The target is a replication initiation protein from Gammaproteobacteria, possibly a single domain of it.

Target sequence (residues cited without a prefix): MQPYLVHLNQRFTTYELKRIADLTSTHSIRLFELLQQFRSTGFYRVSVAEFRELLELGPSYERYSNLKLKVIDPAIAELREKSGLLVELKTEKKGRAINRLTFTFRDDDQMK

Starting antibody Fv (heavy chain H: and light chain L:, each numbered sequentially): VH: EVQLVQSGAEVKKPGASVKVSCKASGYTITDDDMYWVRQAPGQGLEWIGEIDPENGSTNFNEKFKSRATLTVDTSTSTAYLELSSLRSEDTAVYYCARDSKDSYWGQGTLVTVSS VL: DIQMTQSPSSLSASVGDRVTITCKASQNTDGALAWFQQKPGKAPKGLIRSYYSLQSGVPSRFSGSGSGTDFTLTISSLQPEDFATYYCQQLDNDSMTFGQGTKVEIK

Backbone model:
């Protein structure tokens, strides 16, 4: 599971490759690739800890507000603008800390 | 209403230190990082550094790392920038800013360094 | 070091004009890009965050776009209150870098 971003199958269609061609941030590319693994459901739930590992953030963006402001929000914005992927995020807390992320997403049919 | 209110203007001699305060209201100061920027007269914006108010962790522009100290007193909701070994080129308006979805800036503090 | 280069450094335009300001990063980076407006004697005001996202209370005549290392702030119909200096800012985990600014003067 952990290395699948490194070993992500390059079975993206020409359409999917076009959708990532102009992305500026590697965070946006990684999020697109991650969500496309769940394209059939349009739903992806992951712990914050696992999400950080999958995006290979290391010690960066430790505080959730920084993770959201500097990684997640820009990636979602870029996917909407460049890839035609509409993404919504919901969070869940364990105690005082945000512990789990739920992404729901769909293609923007207006961008065809 | 979110506000960042900074301390008043300072006049210092070369070699002195200055400590600028930034009092936050309208939000919990530990919600977001605080960063500091300066602007010399007629010049652009220059980042100094940032602080996570919850744990005190800091990150600095290398230019300032040896002379700048950032702190936060959460009991008074006040952030501080201290800059030591002042030189004339440190004359600038100093701003605090909240690193959040909508940006909020203090009104600025003019620090003048002259003999 | 990553540099953010804005162009033009200054411009003059009439009310109603479409104004375009560009910001170029010296290399690709994973940092988010923001745009700020600063009027004389005042603190900067945030306009756009996350490349494209308007901040609260910012008029819809402002928009952001970008591709690769090239980013653009557009004012679709310049208003008298838009006389200001505009800065791009790149946000990275460990640093912030501002462009040198673009001064917009209204004829």
């Amino acid at each position: 599971m952990q290395p699948y971003l490194v070993h992500l199958n390059q079975r993206f269609t020409t359409y999917e490759l076009k959708r990532i061609a102009d992305l500026t941030s590697t965070h946006s590319i990684r999020l697109f690739e991650l969500l496309q693994q769940f394209r059939s459901t349009g739903f992806y739930r992951v712990s914050v800890a696992e999400f950080r590992e999958l995006l290979e953030l290391g010690p960066s963006y430790e505080r959730y507000s920084n993770l959201k402001l500097k990684v997640i929000d820009p990636a979602i914005a870029e996917l909407r603008e460049k890839s035609g992927l509409l993404v919504e995020l919901k969070t869940e807390k364990k105690g005082r800390a945000i512990n789990r992320l739920t992404f729901t997403f769909r293609d923007d049919d207006q961008m065809k | 209403e979110v506000q960042l209110v900074q301390s008043g203007a300072e006049v210092k001699k070369p070699g002195a230190s200055v400590k600028v305060s930034c009092k936050a209201s309208g939000y919990t100061i530990t919600d977001d990082d605080m960063y500091w920027v300066r602007q010399a007269p007629g010049q652009g914006l220059e980042w100094i550094g940032e602080i996570d108010p919850e744990n005190g962790s800091t990150n600095f522009n290398e230019k300032f790392k040896s002379r700048a100290t950032l702190t936060v007193d959460t009991s008074t909701s006040t952030a501080y920038l201290e800059l030591s070994s002042l030189r004339s080129e440190d004359t600038a308006v100093y701003y605090c800013a909240r690193d959040s979805k909508d940006s909020y800036w203090g009104q600025g503090t003019l620090v003048t360094v002259s003999s | 070091d990553i540099q953010m280069t804005q162009s033009p450094s200054s411009l003059s335009a009439s009310v109603g004009d479409r104004v375009t300001i560009t910001c170029k990063a010296s290399q690709n980076t994973d940092g988010a890009l923001a745009w700020f407006q600063q009027k004389p004697g005042k603190a900067p005001k945030g306009l756009i965050r996350s490349y494209y996202s308007l901040q609260s209370g910012v008029p819809s005549r402002f928009s952001g776009s970008g591709s690769g290392t090239d980013f653009t702030l557009t004012i679709s119909s310049l208003q008298p209150e838009d006389f200001a200096t505009y800065y791009c800012q790149q946000l990275d985990n460990d640093s912030m870098t501002f462009g040198q600014g673009t001064k917009v003067e209204i004829k």

All structures and outcomes here come from predictions, not from measurements of binding.

The first variant, H:D52G/L:D30E/L:A32P, was predicted to be a weaker binder than the starting design. H:Asp52 in CDR-H2 had formed a salt bridge with Arg63, while in CDR-L1, L:Asp30 had hydrogen-bonded to Thr26 and L:Ala32 had rested on Pro74. Glycine cannot replace that charge pair, but the variant had no reliable pose from which to tell the three effects apart.

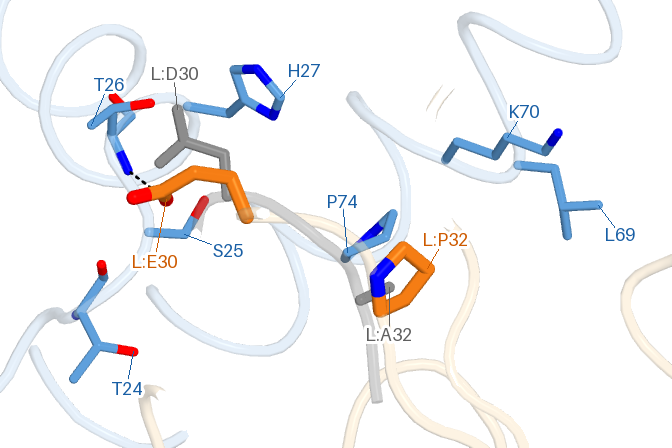
L:D30E and L:A32P near Thr26, His27 and Pro74, with old side chains in gray, new ones in orange and target residues in blue. In every panel, a dashed line is a polar contact in that particular model; only those that persist from model to model count as bonds in the text.

With H:D32Y/L:Y51G/L:N93D, the modelled interface deteriorated sharply. H:Asp32 had been peripheral, but L:Tyr51 in CDR-L2 had covered Pro74, and L:Asn93 in CDR-L3 had hydrogen-bonded to Ser60 and Tyr61. Losing the ring or charging the amide could each have been costly; the complex was too uncertain to say.

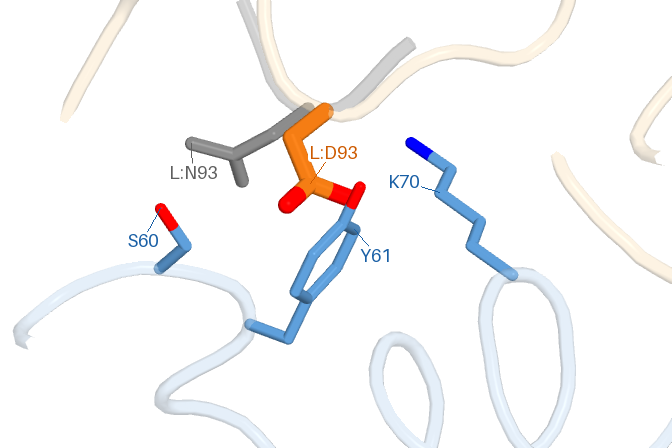
L:N93D near Ser60 and Tyr61, with the variant laid onto the earlier design's pose.

L:Y52N alone was strongly disfavored by the calculation. The CDR-L2 tyrosine had lain against Ala77, Glu78 and Glu81 on a target helix, and with asparagine the binder could not be placed with confidence. A short polar side chain probably offered too little nonpolar surface there.

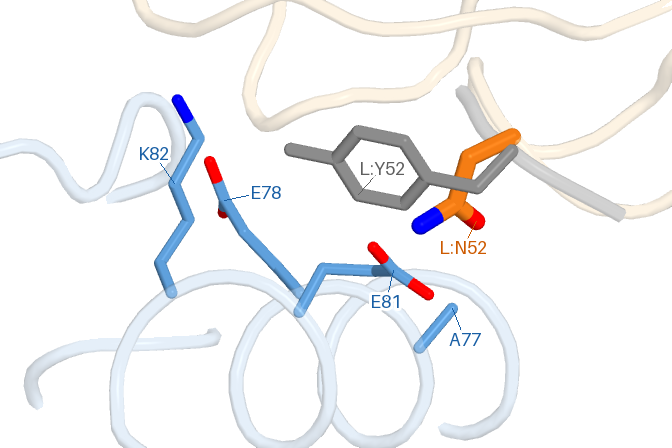
L:Y52N near Ala77, Glu78 and Glu81, with the variant laid onto the earlier design's pose.

H:E50R made the modelled interaction much stronger, and the variant became the working design. This CDR-H2 charge reversal gave up a salt bridge with Lys70 for an arginine that only grazed Ser60. Elsewhere, H:Glu54 settled against Arg63 and L:Tyr51 against Glu78, although L:Arg49 came close to the like charge of Lys70. The arginine's own contacts did not explain the gain, which may have come from a shift across the interface.

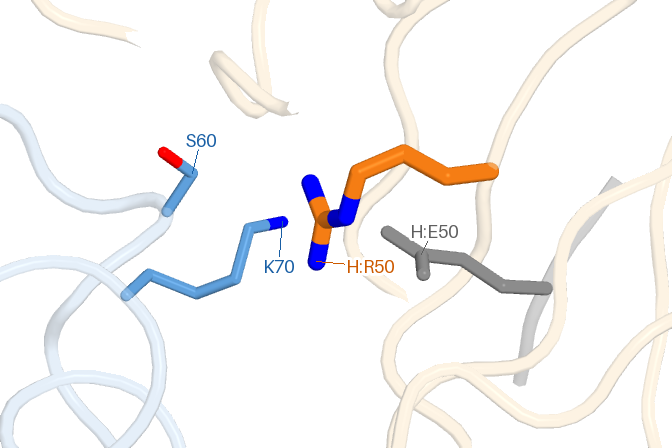
H:E50R with Ser60 and Lys70.

H:S100T/L:T29L/L:Y51W was expected to be a much weaker binder than the working design. The tryptophan reached further along the helix than tyrosine had, adding Ala77, Glu81 and a hydrogen bond to the Pro74 backbone. Position H:100 stayed marginal, and L:Leu29 lost the threonine's faint contact with Thr24 and Ser25. Packing of L:Ala32 on Pro74 and L:Asp30 on Thr26 also disappeared, so the larger ring's reach may have come at its neighbors' expense.

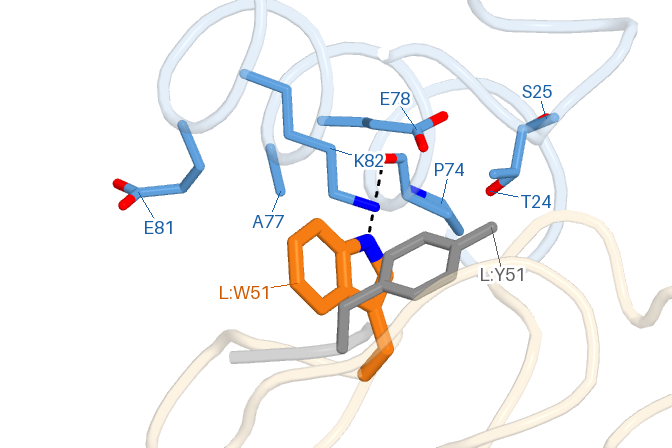
L:Y51W with Pro74, Ala77, Glu78 and Glu81.

The CDR-H3 substitution H:K101G was predicted to be very harmful. Lysine and glycine alike only brushed Leu69, so direct contact did not account for it. H:Glu54 left Arg63 and L:Asn93 lost a hydrogen bond to Ser60, suggesting that a flexible glycine disturbed how the loops sat.

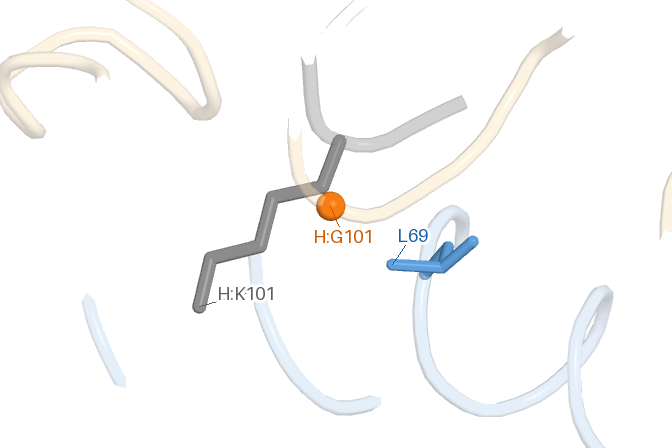
H:K101G beside Leu69.

The modelled interface improved with H:N55K/L:G31M/L:D92H, and all three substitutions were carried forward. Two positions without steady contacts acquired them: H:Lys55 in CDR-H2 paired with Glu62, and L:Met31 in CDR-L1 packed against Thr24, Ser25 and Glu78. L:His92 remained at the edge of Tyr61, like the aspartate before it. The complementary charge and added packing were both plausible contributors, but neither was tested alone.

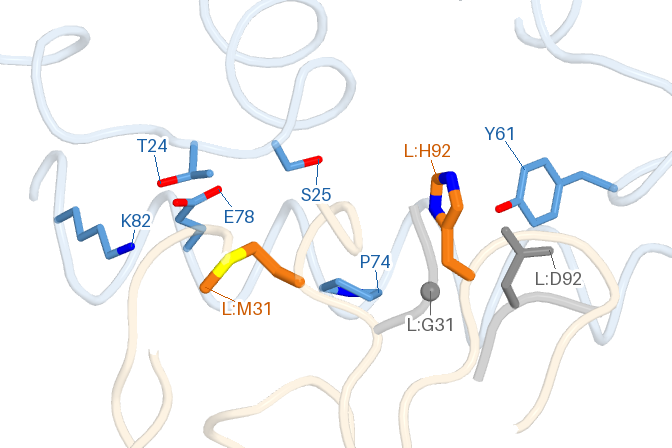
L:G31M and L:D92H near Thr24, Ser25, Tyr61 and Glu78, with the old binder laid onto the new pose.

For H:D52S/H:E54H/L:Y51F, the modelled interaction got far weaker. The variant removed two acids near Arg63, including the one at H:52 that bridged to it. It also removed the hydroxyl of L:Tyr51, a residue that by now hydrogen-bonded to Glu81 and the backbone of Ala77 and Glu78. No dependable pose emerged, so the cost could not be assigned.

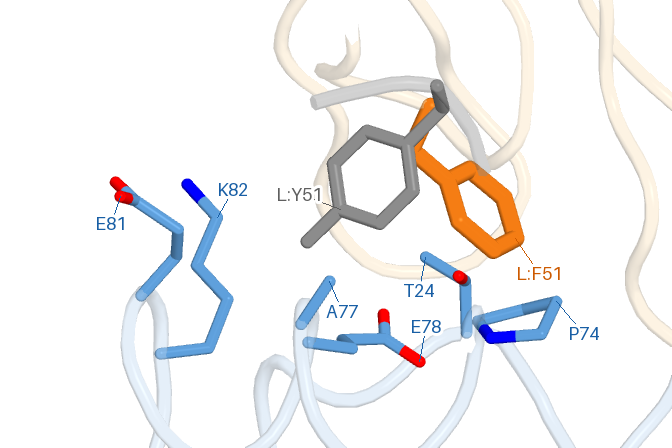
L:Y51F near Ala77, Glu78 and Glu81.

The calculation also strongly disfavored L:S50H/L:Y51R/L:D94H. L:His50 kept the serine's packing on Asp73 and Pro74 and added Leu69, while L:Arg51 exchanged the tyrosine's broad helix contact for a salt bridge with Glu78 and a hydrogen bond to Thr24. L:His94 lost the aspartate's hold on Ser60, and heavy-chain hydrogen bonds to Arg63 and Asn66 went too. The new polar contacts apparently did not cover these losses.

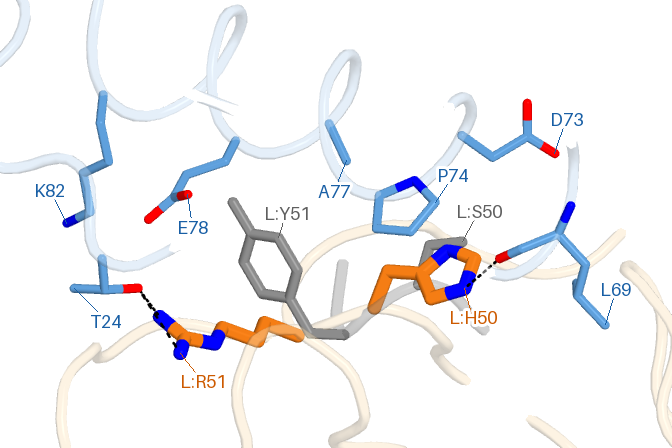
L:S50H and L:Y51R with Thr24, Leu69, Asp73, Pro74 and Glu78.

L:S53D was predicted to be harmless but no real help, and was not kept. The CDR-L2 serine had scarcely reached Ala77, whereas aspartate formed a salt bridge with Arg80. At the rim of an interface, such a pair may only repay the cost of displacing water.

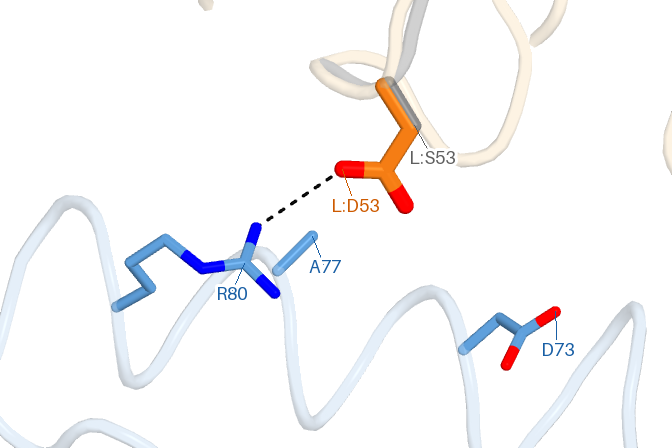
L:S53D with Ala77 and Arg80.

L:Y52I was expected to give a stronger binder and entered the working design. Tyrosine had packed on Ala77 and Glu81, while isoleucine touched only Glu81, and several neighboring contacts were lost as well. The contacts therefore did not explain the gain. Together with the earlier asparagine result, it suggested that this position valued nonpolar bulk but did not need a ring.

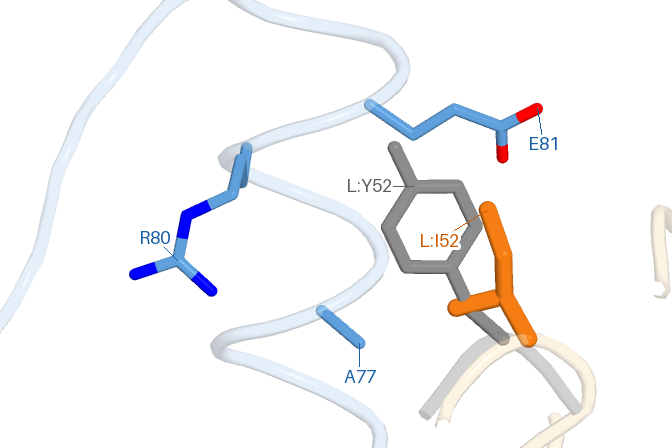
L:Y52I with Ala77, Arg80 and Glu81.

H:E54F left the modelled interaction essentially unchanged and was set aside. Neither side chain did more than skim Arg63, so this CDR-H2 position seemed to contribute little, despite small contact gains elsewhere.

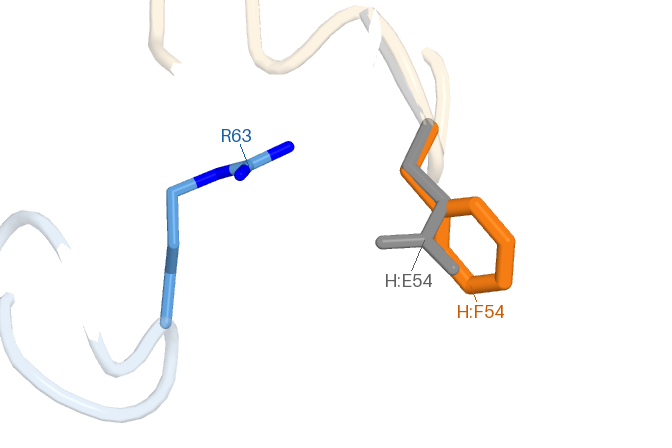
H:E54F beside Arg63.

L:H92V was likewise neutral in the calculation, and histidine stayed. Valine was just as marginal to Tyr61, consistent with a tolerant CDR-L3 position.

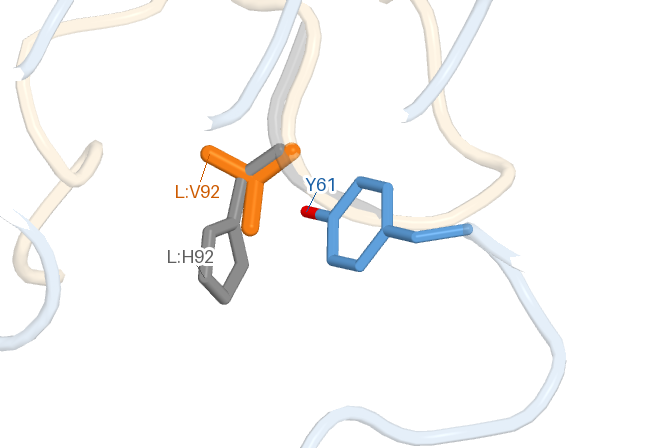
L:H92V beside Tyr61.

With L:N93L, the modelled interface neither improved nor deteriorated, and asparagine was retained. Leucine gave up packing on Ser60 and a side-chain hydrogen bond to Tyr61, but packed on Tyr61 and preserved the backbone hydrogen bond. Nonpolar contact seemed able to stand in for the amide.

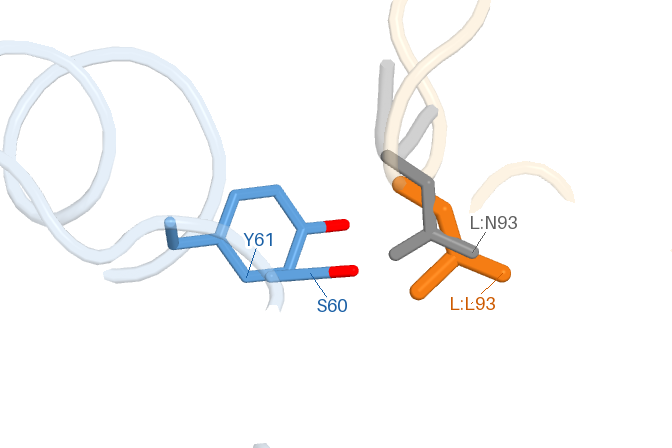
L:N93L with Ser60 and Tyr61.

H:D33Y/L:S50K/L:Y51F was predicted to be a far weaker binder. In CDR-H1, H:Asp33 had formed a salt bridge with Arg63 and a hydrogen bond with Asn66, and tyrosine replaced both with mere packing. L:Lys50 touched Asp73 instead of Pro74, L:Phe51 lost Glu81, and the bridge from H:Asp99 to Lys70 broke. Losing so many polar contacts together was a likely cause.

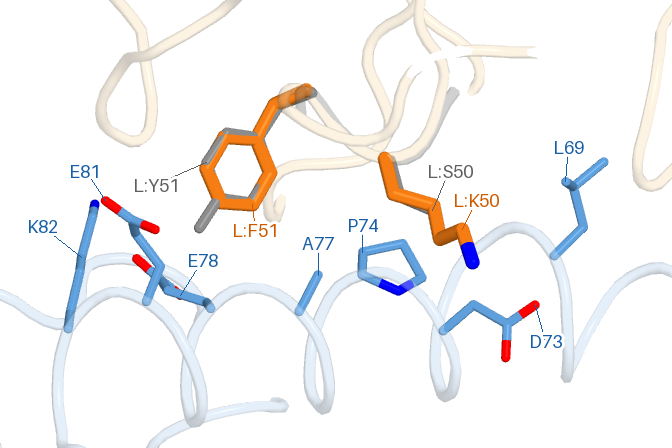
L:S50K and L:Y51F with Asp73, Pro74, Ala77, Glu78 and Glu81.

On its own, L:Y51A weakened the modelled interaction. Alanine made no lasting contact where tyrosine had packed on Ala77, Glu78 and Glu81 and hydrogen-bonded to Glu81. L:Ile52 picked up Ala77, apparently without compensating. This isolated the value of the tyrosine, though not the separate shares of its ring and hydroxyl.

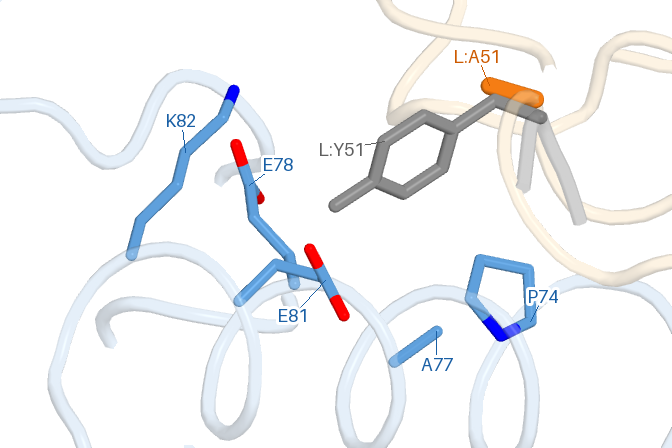
L:Y51A with Ala77, Glu78 and Glu81.

H:T30G/L:Y51F/L:I52R was disfavored by the calculation. H:Gly30 preserved the backbone hydrogen bond to Arg63, but L:Phe51 again lost Glu81. L:Arg52 added Ala77 and a salt bridge with Glu81, while sitting near the like charge of Arg80. That repulsion or the missing hydroxyl may have outweighed the new pair.

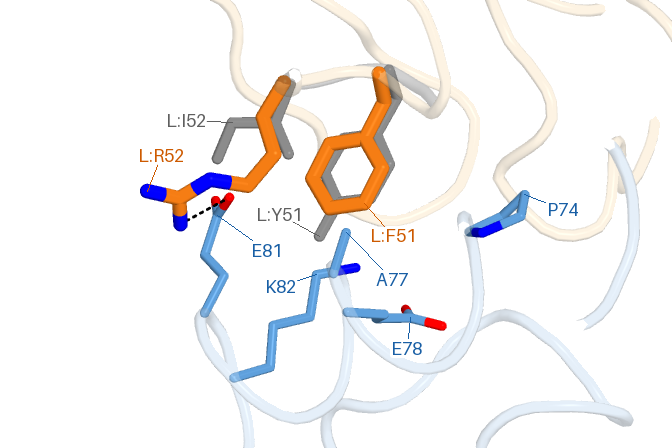
L:Y51F and L:I52R with Ala77, Glu78 and Glu81.

The modelled interaction got weaker with L:S50G/L:I52Y/L:H92Y. Glycine loosened the packing that L:Ser50 had made on Pro74, L:Tyr52 regained Ala77, and L:Tyr92 stayed peripheral to Tyr61. The result agreed with the earlier preference for isoleucine at L:52, although the glycine may also have contributed.

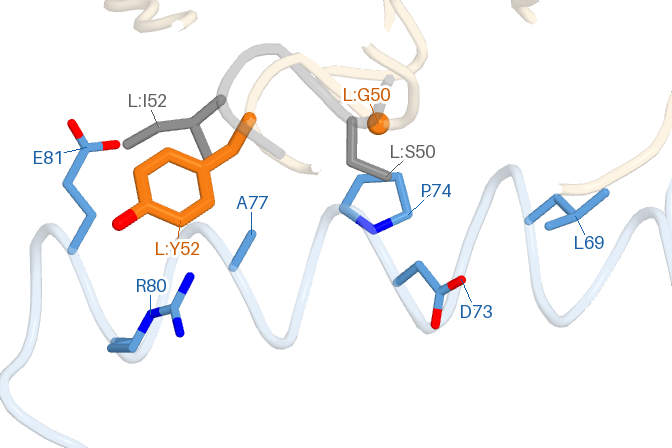
L:S50G and L:I52Y with Pro74, Ala77 and Glu81.

The best design overall carried H:E50R/H:N55K/L:G31M/L:Y52I/L:D92H. It was expected to be a much stronger binder than the starting design, and its interface was modelled with confidence.

Final sequence: VH: EVQLVQSGAEVKKPGASVKVSCKASGYTITDDDMYWVRQAPGQGLEWIGRIDPEKGSTNFNEKFKSRATLTVDTSTSTAYLELSSLRSEDTAVYYCARDSKDSYWGQGTLVTVSS VL: DIQMTQSPSSLSASVGDRVTITCKASQNTDMALAWFQQKPGKAPKGLIRSYISLQSGVPSRFSGSGSGTDFTLTISSLQPEDFATYYCQQLHNDSMTFGQGTKVEIK

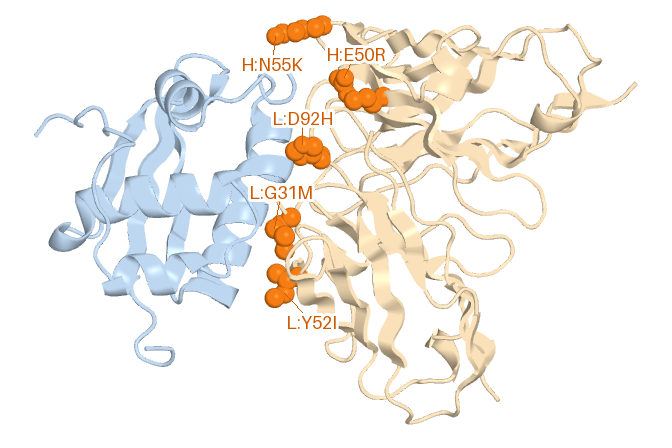
The whole final complex, with the target in pale blue, the binder in pale orange and side chains that differ from the start as orange spheres.

Overall, the predictions favored a largely charged heavy-chain contact. H:Asp33 and H:Asp52 paired with Arg63, H:Asp99 with Lys70, and H:Lys55 with Glu62. Every variant lacking either Arg63 partner fared worse, though always alongside other substitutions. Arginine was strongly preferred to glutamate at H:50, and lysine to glycine at H:101, for reasons their own contacts did not reveal.

On the light chain, the predictions favored covering the helix from Pro74 to Glu81 with serine at L:50, tyrosine at L:51 and nonpolar isoleucine at L:52. L:Asp30 and L:Met31 held the stretch from Thr24 to His27, and L:Asn93 and L:Asp94 held Ser60 and Tyr61, with leucine tolerated at L:93. Positions H:54, L:53 and L:92 accepted the single substitutions tried without benefit. The predictions argued against replacing L:Tyr51, putting a short polar residue at L:52, or trusting an extra salt bridge or a larger side chain to help simply because it adds contact.